# Engineering a Nanobody Against a YgjP-like Protein

The target was a YgjP-like metallopeptidase domain-containing protein from Alphaproteobacteria: MTSDVFHLPYGDQLIEFILVRRDRKTLAINVHPDQKVEVVAPLTATLESIFEKVHKRAPWVRQQIQYFEQFQPRTPPRVYVAGETYRYLGRQYKLKISRAIQNSVKMQRGQIIVSTTKPQQSDQTRELVREWFLKRAKIKFAERLLISQDRFPDPKQMAPNNLLVRELSHRWGSMTAKRNLVLNRSLIGASTEAIDYVITHELCHIEYLHHGPEFYDLLRRVMPDWETRKAKLERQMA

The starting binder was a nanobody (VHH) of 113 residues: EVQLVESGGGVVQPGGSLRLSCVASRIITSSSIMAWYRQTPGNQRDWLATILVRGYTLYADSVKGRFTVSRDNAKNTVYLQMNSLRPEDTALYYCRDWDVDYWGQGTLVTVSS

This is the structural model for those sequences.
Amino acid sequence: MTSDVFHLPYGDQLIEFILVRRDRKTLAINVHPDQKVEVVAPLTATLESIFEKVHKRAPWVRQQIQYFEQFQPRTPPRVYVAGETYRYLGRQYKLKISRAIQNSVKMQRGQIIVSTTKPQQSDQTRELVREWFLKRAKIKFAERLLISQDRFPDPKQMAPNNLLVRELSHRWGSMTAKRNLVLNRSLIGASTEAIDYVITHELCHIEYLHHGPEFYDLLRRVMPDWETRKAKLERQMA
Amino acid sequence: EVQLVESGGGVVQPGGSLRLSCVASRIITSSSIMAWYRQTPGNQRDWLATILVRGYTLYADSVKGRFTVSRDNAKNTVYLQMNSLRPEDTALYYCRDWDVDYWGQGTLVTVSS
Repeated sequence: MTSDVFHLPYGDQLIEFILVRRDRKTLAINVHPDQKVEVVAPLTATLESIFEKVHKRAPWVRQQIQYFEQFQPRTPPRVYVAGETYRYLGRQYKLKISRAIQNSVKMQRGQIIVSTTKPQQSDQTRELVREWFLKRAKIKFAERLLISQDRFPDPKQMAPNNLLVRELSHRWGSMTAKRNLVLNRSLIGASTEAIDYVITHELCHIEYLHHGPEFYDLLRRVMPDWETRKAKLERQMA
Repeated sequence: EVQLVESGGGVVQPGGSLRLSCVASRIITSSSIMAWYRQTPGNQRDWLATILVRGYTLYADSVKGRFTVSRDNAKNTVYLQMNSLRPEDTALYYCRDWDVDYWGQGTLVTVSS
């Protein structure tokens, strides 16, 4: 069954919904917690009858979308369509999607170019872009880790046991009790100097577990402008 | 094209004062992050001062109380007022625009009798 995307005008707005056809007698309208609207319709239903029924329930659909809005992230999630922008190392790049016989992702001249066998499937584009960014993050964070260790008087004593790149809530990084440096994968969007601040901050936790005076004395000694870098990070990633 | 042009450097006696200017080609707003650095030959650039959003300022310990960073958005200019200058303040002084990651070419300050 092929899923199609439709738009219904309602007032001064458009209601976007996915149409899925099933062997059933009645039409159902589902509004999911991510605010996506799914219309499940009988196999034989005409588009005209589907639009009429969705239009009749449009006030309820909007009410449900507004209800779920309160639970969404403040930064809207990416939908992975052509022309959308992504931040990489502090610069913005436009997404470009093209049909190809093999899946690939490359960066060229201010663009992230996704070549895909299924250009209409946003889920595949999402996976390709996320995998590409994760690979780039692992490489760049490992590079910046080595450079950041060199800020300390004894770089070898500041080596974590492992570098892990994960999706984190409410933080850019952490140093675990097992001495693993964990960095938020979304940090790859920040400038190199802001990335260096996060890494250097976490390396200071090898010496000082808590954010006391000794922690900040070390951080200031190895990175005197750390507050400027933190301010840039907060502005870039807001 | 972003450009930063520093000026106001020169020769001054110990205890004297200088005011450095950094003129930006782009519009500087109250949200811009602008900073001053200095460099002596063979050494890394040392951070001195940053002016942040809403005019909040940060200073390196070596210059706190002697140097003041300020911004005039109508003139697209950032200033570094340097007082009580010492011979160790002799350096090439750079302005940096943290929003576009661009450096000026620098202005030389020499503190000697």

Residues are numbered sequentially along each chain, without an antibody scheme. All structures were predicted, and every binding outcome was inferred from them rather than measured.

The site was mostly helical and rich in charge. It ran from the target's loop residues Pro224 and Asp225 through Glu227, Thr228, Arg229, Ala231, Lys232 and Arg235, and included Glu193. The nanobody met it with all three complementarity-determining regions (CDRs) and with framework residues Tyr37 and Trp47. Each variant was made from the best design so far, called the parent.

## CDR2 and CDR3 along the target helix

The predicted change in binding for L58K/W98Y was a large decrease. In the parent, Leu58 of CDR2 rested against target Glu227, while Trp98 of CDR3 lay among target Glu193, Thr228, Arg229 and Lys232 and made a backbone hydrogen bond to Lys232. The variant could not be placed reliably on the target. Either the new charge or the smaller ring might have been responsible.

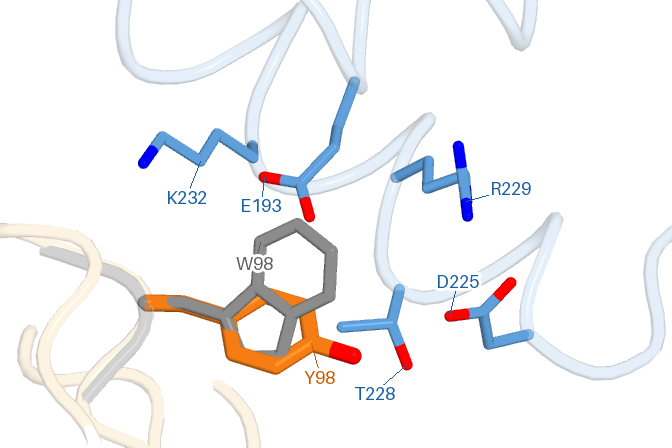
W98Y laid onto the parent's pose, with the old side chain gray, the new one orange, and target Glu193, Thr228, Arg229 and Lys232 blue. Each close-up shows one of several predicted models, with close polar atoms joined by dashes; the text counts only contacts that most of the models share.

Compared with the parent, the binder carrying T50H/L58N showed a large loss of predicted affinity. Thr50 of CDR2 had both touched and hydrogen-bonded to target Thr228, next to the contact between binder Leu58 and target Glu227. No dependable complex emerged. Histidine is bulkier than threonine and asparagine more polar than leucine, but their effects could not be separated.

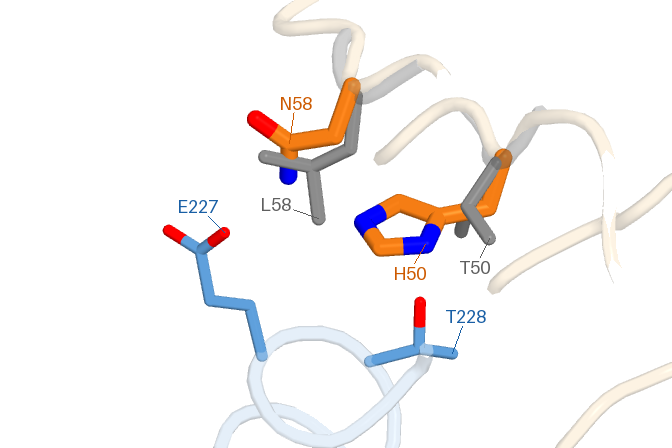
T50H/L58N laid onto the parent's pose beside target Glu227 and Thr228.

The pair L58F/R96H fell far short of the parent in the predictions. It enlarged the side chain facing target Glu227 and removed Arg96 of CDR3, which had formed a salt bridge with target Glu193. Histidine is shorter and mostly neutral, so loss of that bridge was a plausible cause, although the variant's placement was uncertain and neither mutation was isolated.

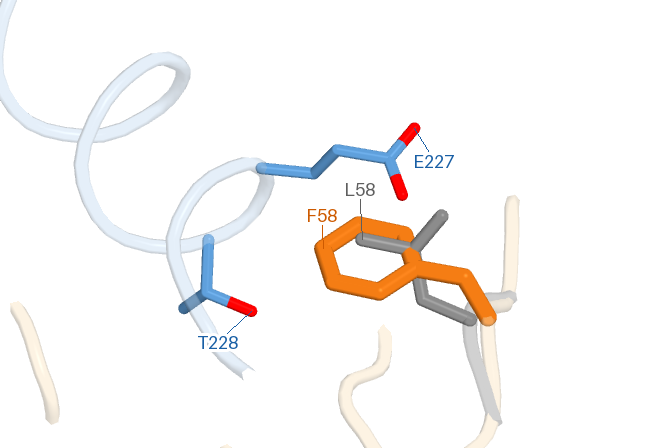
L58F laid onto the parent's pose near target Glu227 and Thr228.

The T50V variant was predicted to bind far more weakly than the parent. Valine has nearly the shape of threonine, with a methyl group in place of the hydroxyl, yet it yielded no convincing binding mode. This suggested that the hydrogen bond to target Thr228 mattered, and that filling the space was insufficient.

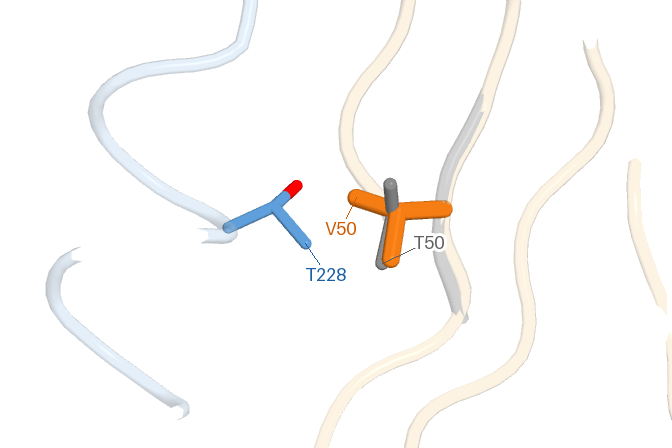
T50V laid onto the parent's pose beside target Thr228.

For D99W, the computed effect on binding was a large decrease. Asp99 of CDR3 had formed a salt bridge with target Arg235. Tryptophan can stack against arginine, but no reliable complex was found here, perhaps because the charge was gone, the ring was too bulky, or both.

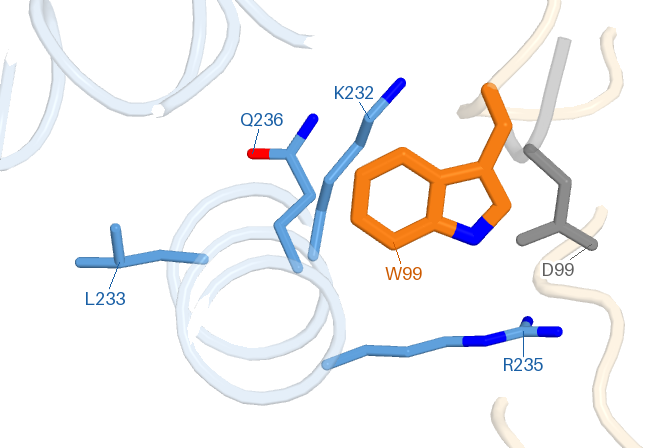
D99W laid onto the parent's pose among target Lys232, Leu233, Arg235 and Gln236.

Relative to the parent, the binder carrying R96N lost much of its predicted affinity. A short, neutral amide could not reproduce the salt bridge to target Glu193, and the modelled complex became uncertain. Binder Asp101 also lay close to Glu193, so Arg96 may have offset repulsion between the two acids. The starting design remained the parent.

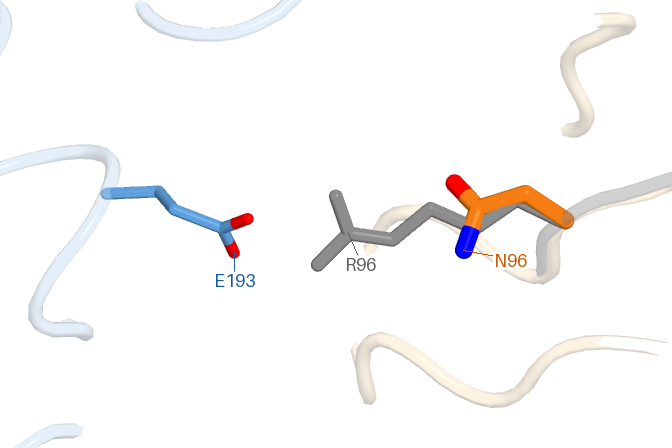
R96N laid onto the parent's pose near target Glu193.

## The CDR2 periphery and the surroundings of target Arg235

The mutation R54K outperformed the parent in predicted binding. Neither the original arginine nor the new lysine at this CDR2 position kept a consistent contact with the target, and both are positively charged. The contacts therefore did not explain the gain. R54K was carried forward in the new parent.

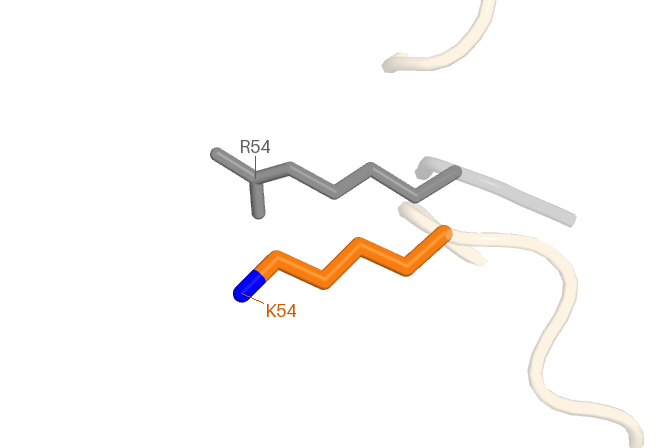
R54K, with no target residue close enough to be drawn.

Against this parent, the D99E variant was predicted to bind more weakly. Glutamate kept the salt bridge to target Arg235 and also lay against that residue. Charge alone was apparently insufficient: the extra methylene group may have given a poorer geometry, or added flexibility that had to be surrendered on binding.

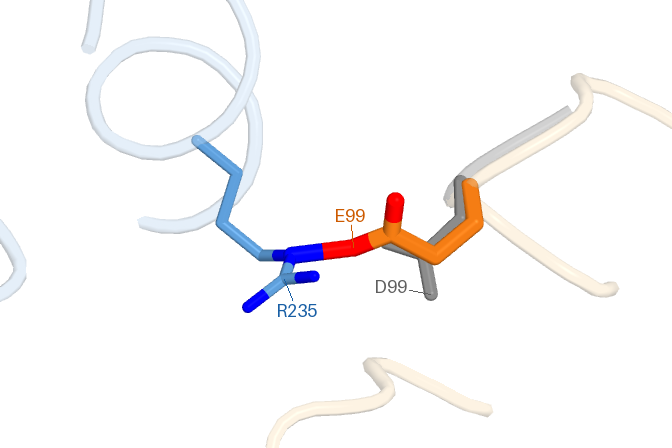
D99E beside target Arg235, with the parent laid onto the variant's pose.

The modelled change in binding for S32R/D99W was a large decrease. Ser32 of CDR1 had only grazed target Arg235, whereas binder Asp99 had paired with its charge. The variant put a positive side chain near that arginine while removing the negative one, and it found no clear orientation. Since D99W alone had already been very damaging, little could be concluded about S32R.

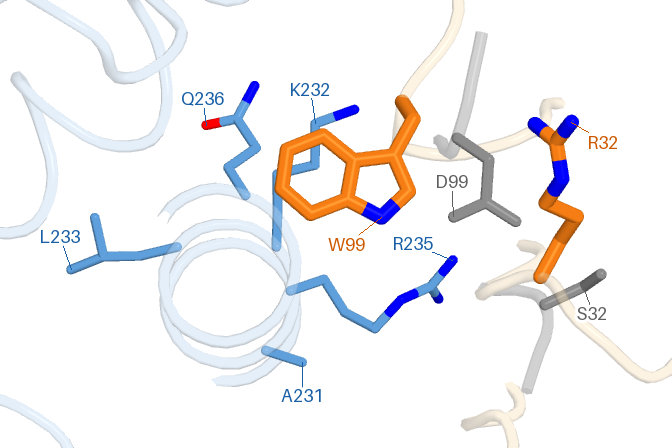
S32R/D99W laid onto the parent's pose near target Ala231, Lys232, Arg235 and Gln236.

Compared with the parent, the binder carrying S32I/L58F showed a large gain in predicted affinity. Where serine had merely brushed target Arg235, Ile32 nestled against both Arg235 and Phe71. Phe58 retained the contact that leucine had made with target Glu227. Elsewhere, binder Leu52 gained contacts with target Tyr67 and Gln70, and binder Lys54 gained a backbone hydrogen bond to Gln70. The backbone hydrogen bond from binder Ser31 to target Arg235 was lost, as was the hydrogen bond from binder Tyr37 to target Asp225.

Isoleucine suits both an aromatic ring and the aliphatic stem of arginine, and the broader packing plausibly outweighed the lost bonds. Neither mutation was tested alone, however, so the credit belonged to the pair. Both joined R54K in the new parent.

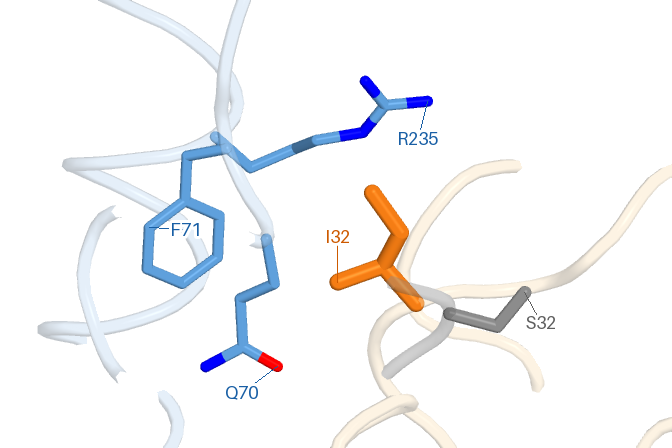
S32I near target Gln70, Phe71 and Arg235, with the previous parent laid onto the variant's pose.

## Polar and aromatic contacts of CDR2 and CDR3

The pair T50N/D99N greatly underperformed this parent in the predictions. It altered both the hydrogen-bonding partner of target Thr228 and the salt-bridging partner of target Arg235, leaving no trustworthy complex. Asparagine can form hydrogen bonds, but it has neither the branched shape of threonine nor the charge of aspartate. Either difference could have contributed.

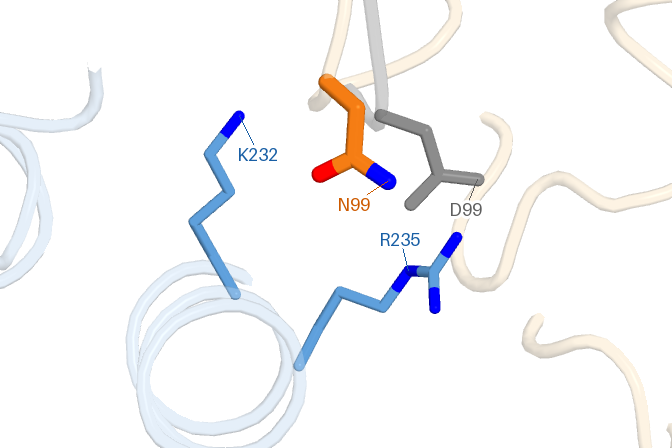
D99N laid onto the parent's pose beside target Lys232 and Arg235.

The D99L variant was predicted to bind far more weakly than the parent. Leucine branches much as aspartate does, but could offer no salt bridge to target Arg235, and the binder's position became uncertain. With a side chain much smaller than tryptophan also faring badly, lost charge seemed a likelier common cause than bulk.

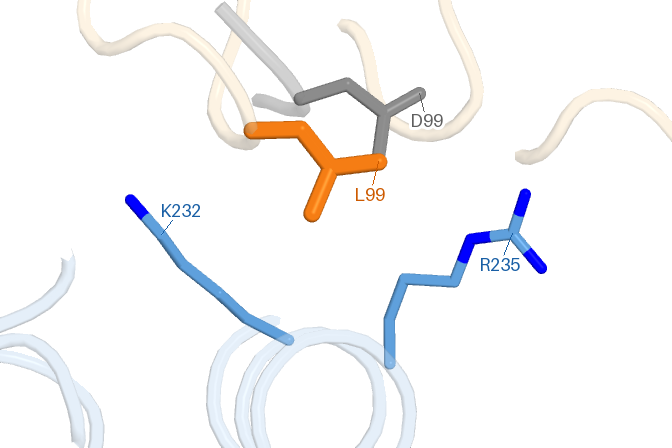
D99L beside target Lys232 and Arg235.

For W98F, the predicted change in binding was a decrease. Phe98 still touched target Glu193, Thr228 and Lys232, but lost the contact with Arg229 and the backbone hydrogen bond to Lys232. Binder Arg96 also came near the like charge of target Lys232. The larger indole probably filled this surface better and held CDR3 in a more favorable position.

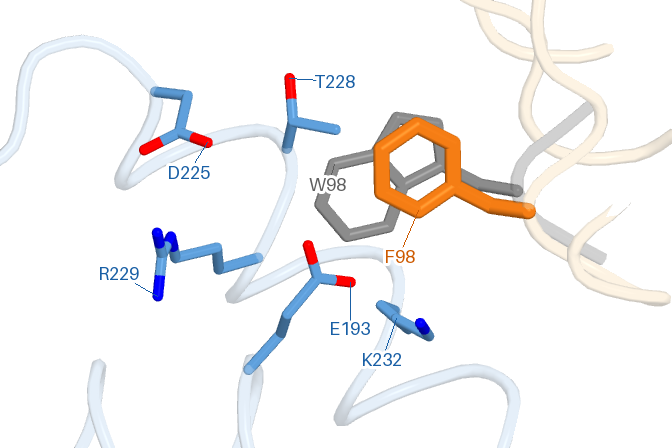
W98F among target Glu193, Asp225, Thr228, Arg229 and Lys232.

Relative to the parent, the binder carrying F58N showed a large loss of computed affinity. The phenyl ring had lain against target Glu227, and with asparagine no well-defined complex was obtained. Although glutamate ends in a charge, its methylene groups offer nonpolar surface, which a small amide would probably cover poorly.

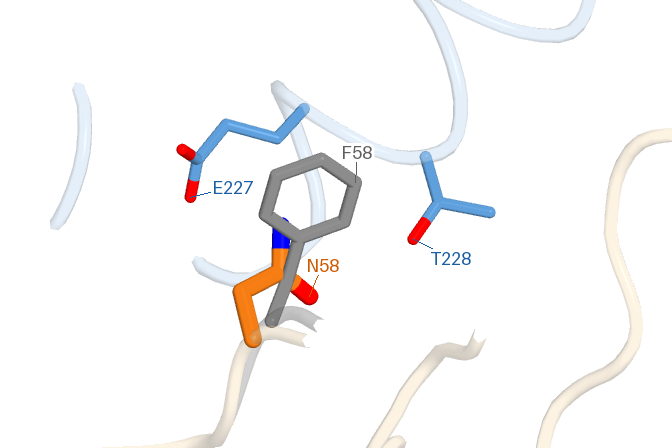
F58N laid onto the parent's pose near target Glu227 and Thr228.

The pair R96Y/D99N stood far below the parent in predicted binding. It neutralized the CDR3 partners of both target Glu193 and target Arg235, and the variant could not be positioned with confidence. This agreed with the single mutations at these positions, without revealing how much each loss contributed.

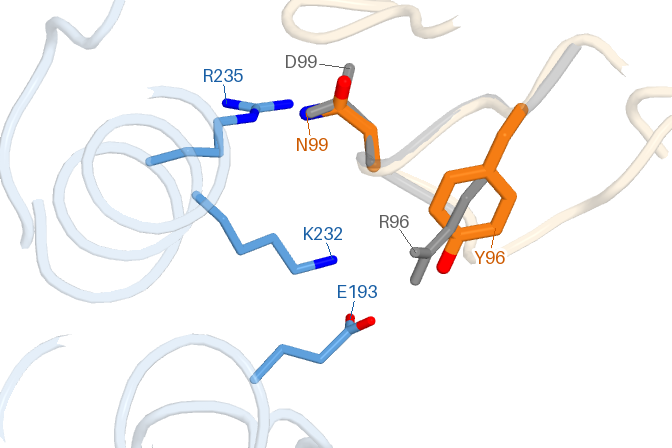
R96Y/D99N laid onto the parent's pose near target Glu193, Lys232 and Arg235.

The F58S variant was predicted to bind far more weakly than the parent. Serine removed the ring that had covered target Glu227, and no reliable arrangement was found. As with asparagine, the ability to form hydrogen bonds appeared to be a poor substitute for nonpolar bulk.

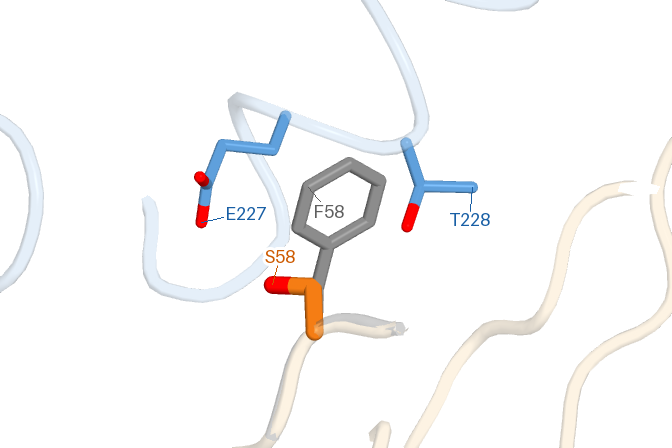
F58S laid onto the parent's pose near target Glu227 and Thr228.

## The assembled interface

The best design overall carried S32I/R54K/L58F: EVQLVESGGGVVQPGGSLRLSCVASRIITSSIIMAWYRQTPGNQRDWLATILVKGYTFYADSVKGRFTVSRDNAKNTVYLQMNSLRPEDTALYYCRDWDVDYWGQGTLVTVSS

It was predicted to bind far better than the starting nanobody, and its interface was modelled with moderate confidence. Its CDR2 reached across to the target's helical stretch from Gln63 to Phe71, where binder Tyr56 lay against Gln66 and Tyr67 and hydrogen-bonded to the backbone of Gln63 and Tyr67.

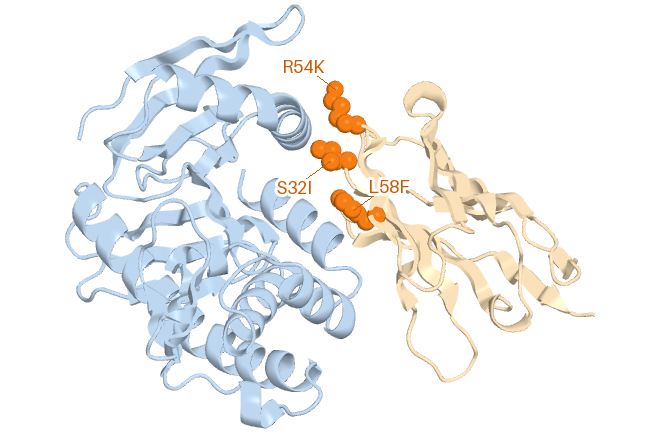
The whole final complex, with the target pale blue, the binder pale orange and the side chains of S32I/R54K/L58F as orange spheres.

The predictions favored a binder with a large aromatic residue flanked by complementary charges in CDR3: Trp98 against target Thr228, Arg229 and Lys232, Arg96 opposite target Glu193, and the short acid Asp99 opposite target Arg235. In CDR2 they favored the small, hydroxyl-bearing Thr50 at target Thr228 and a large nonpolar residue at position 58 over target Glu227. Binder Phe58 did best together with Ile32, which reached target Phe71. Lysine was preferred to arginine at binder position 54, for reasons that remained unclear.

The binder changes to avoid, according to the same predictions, were neutralizing either salt-bridging residue, lengthening Asp99, shrinking Trp98, removing the hydroxyl of Thr50 and placing a small polar side chain at position 58.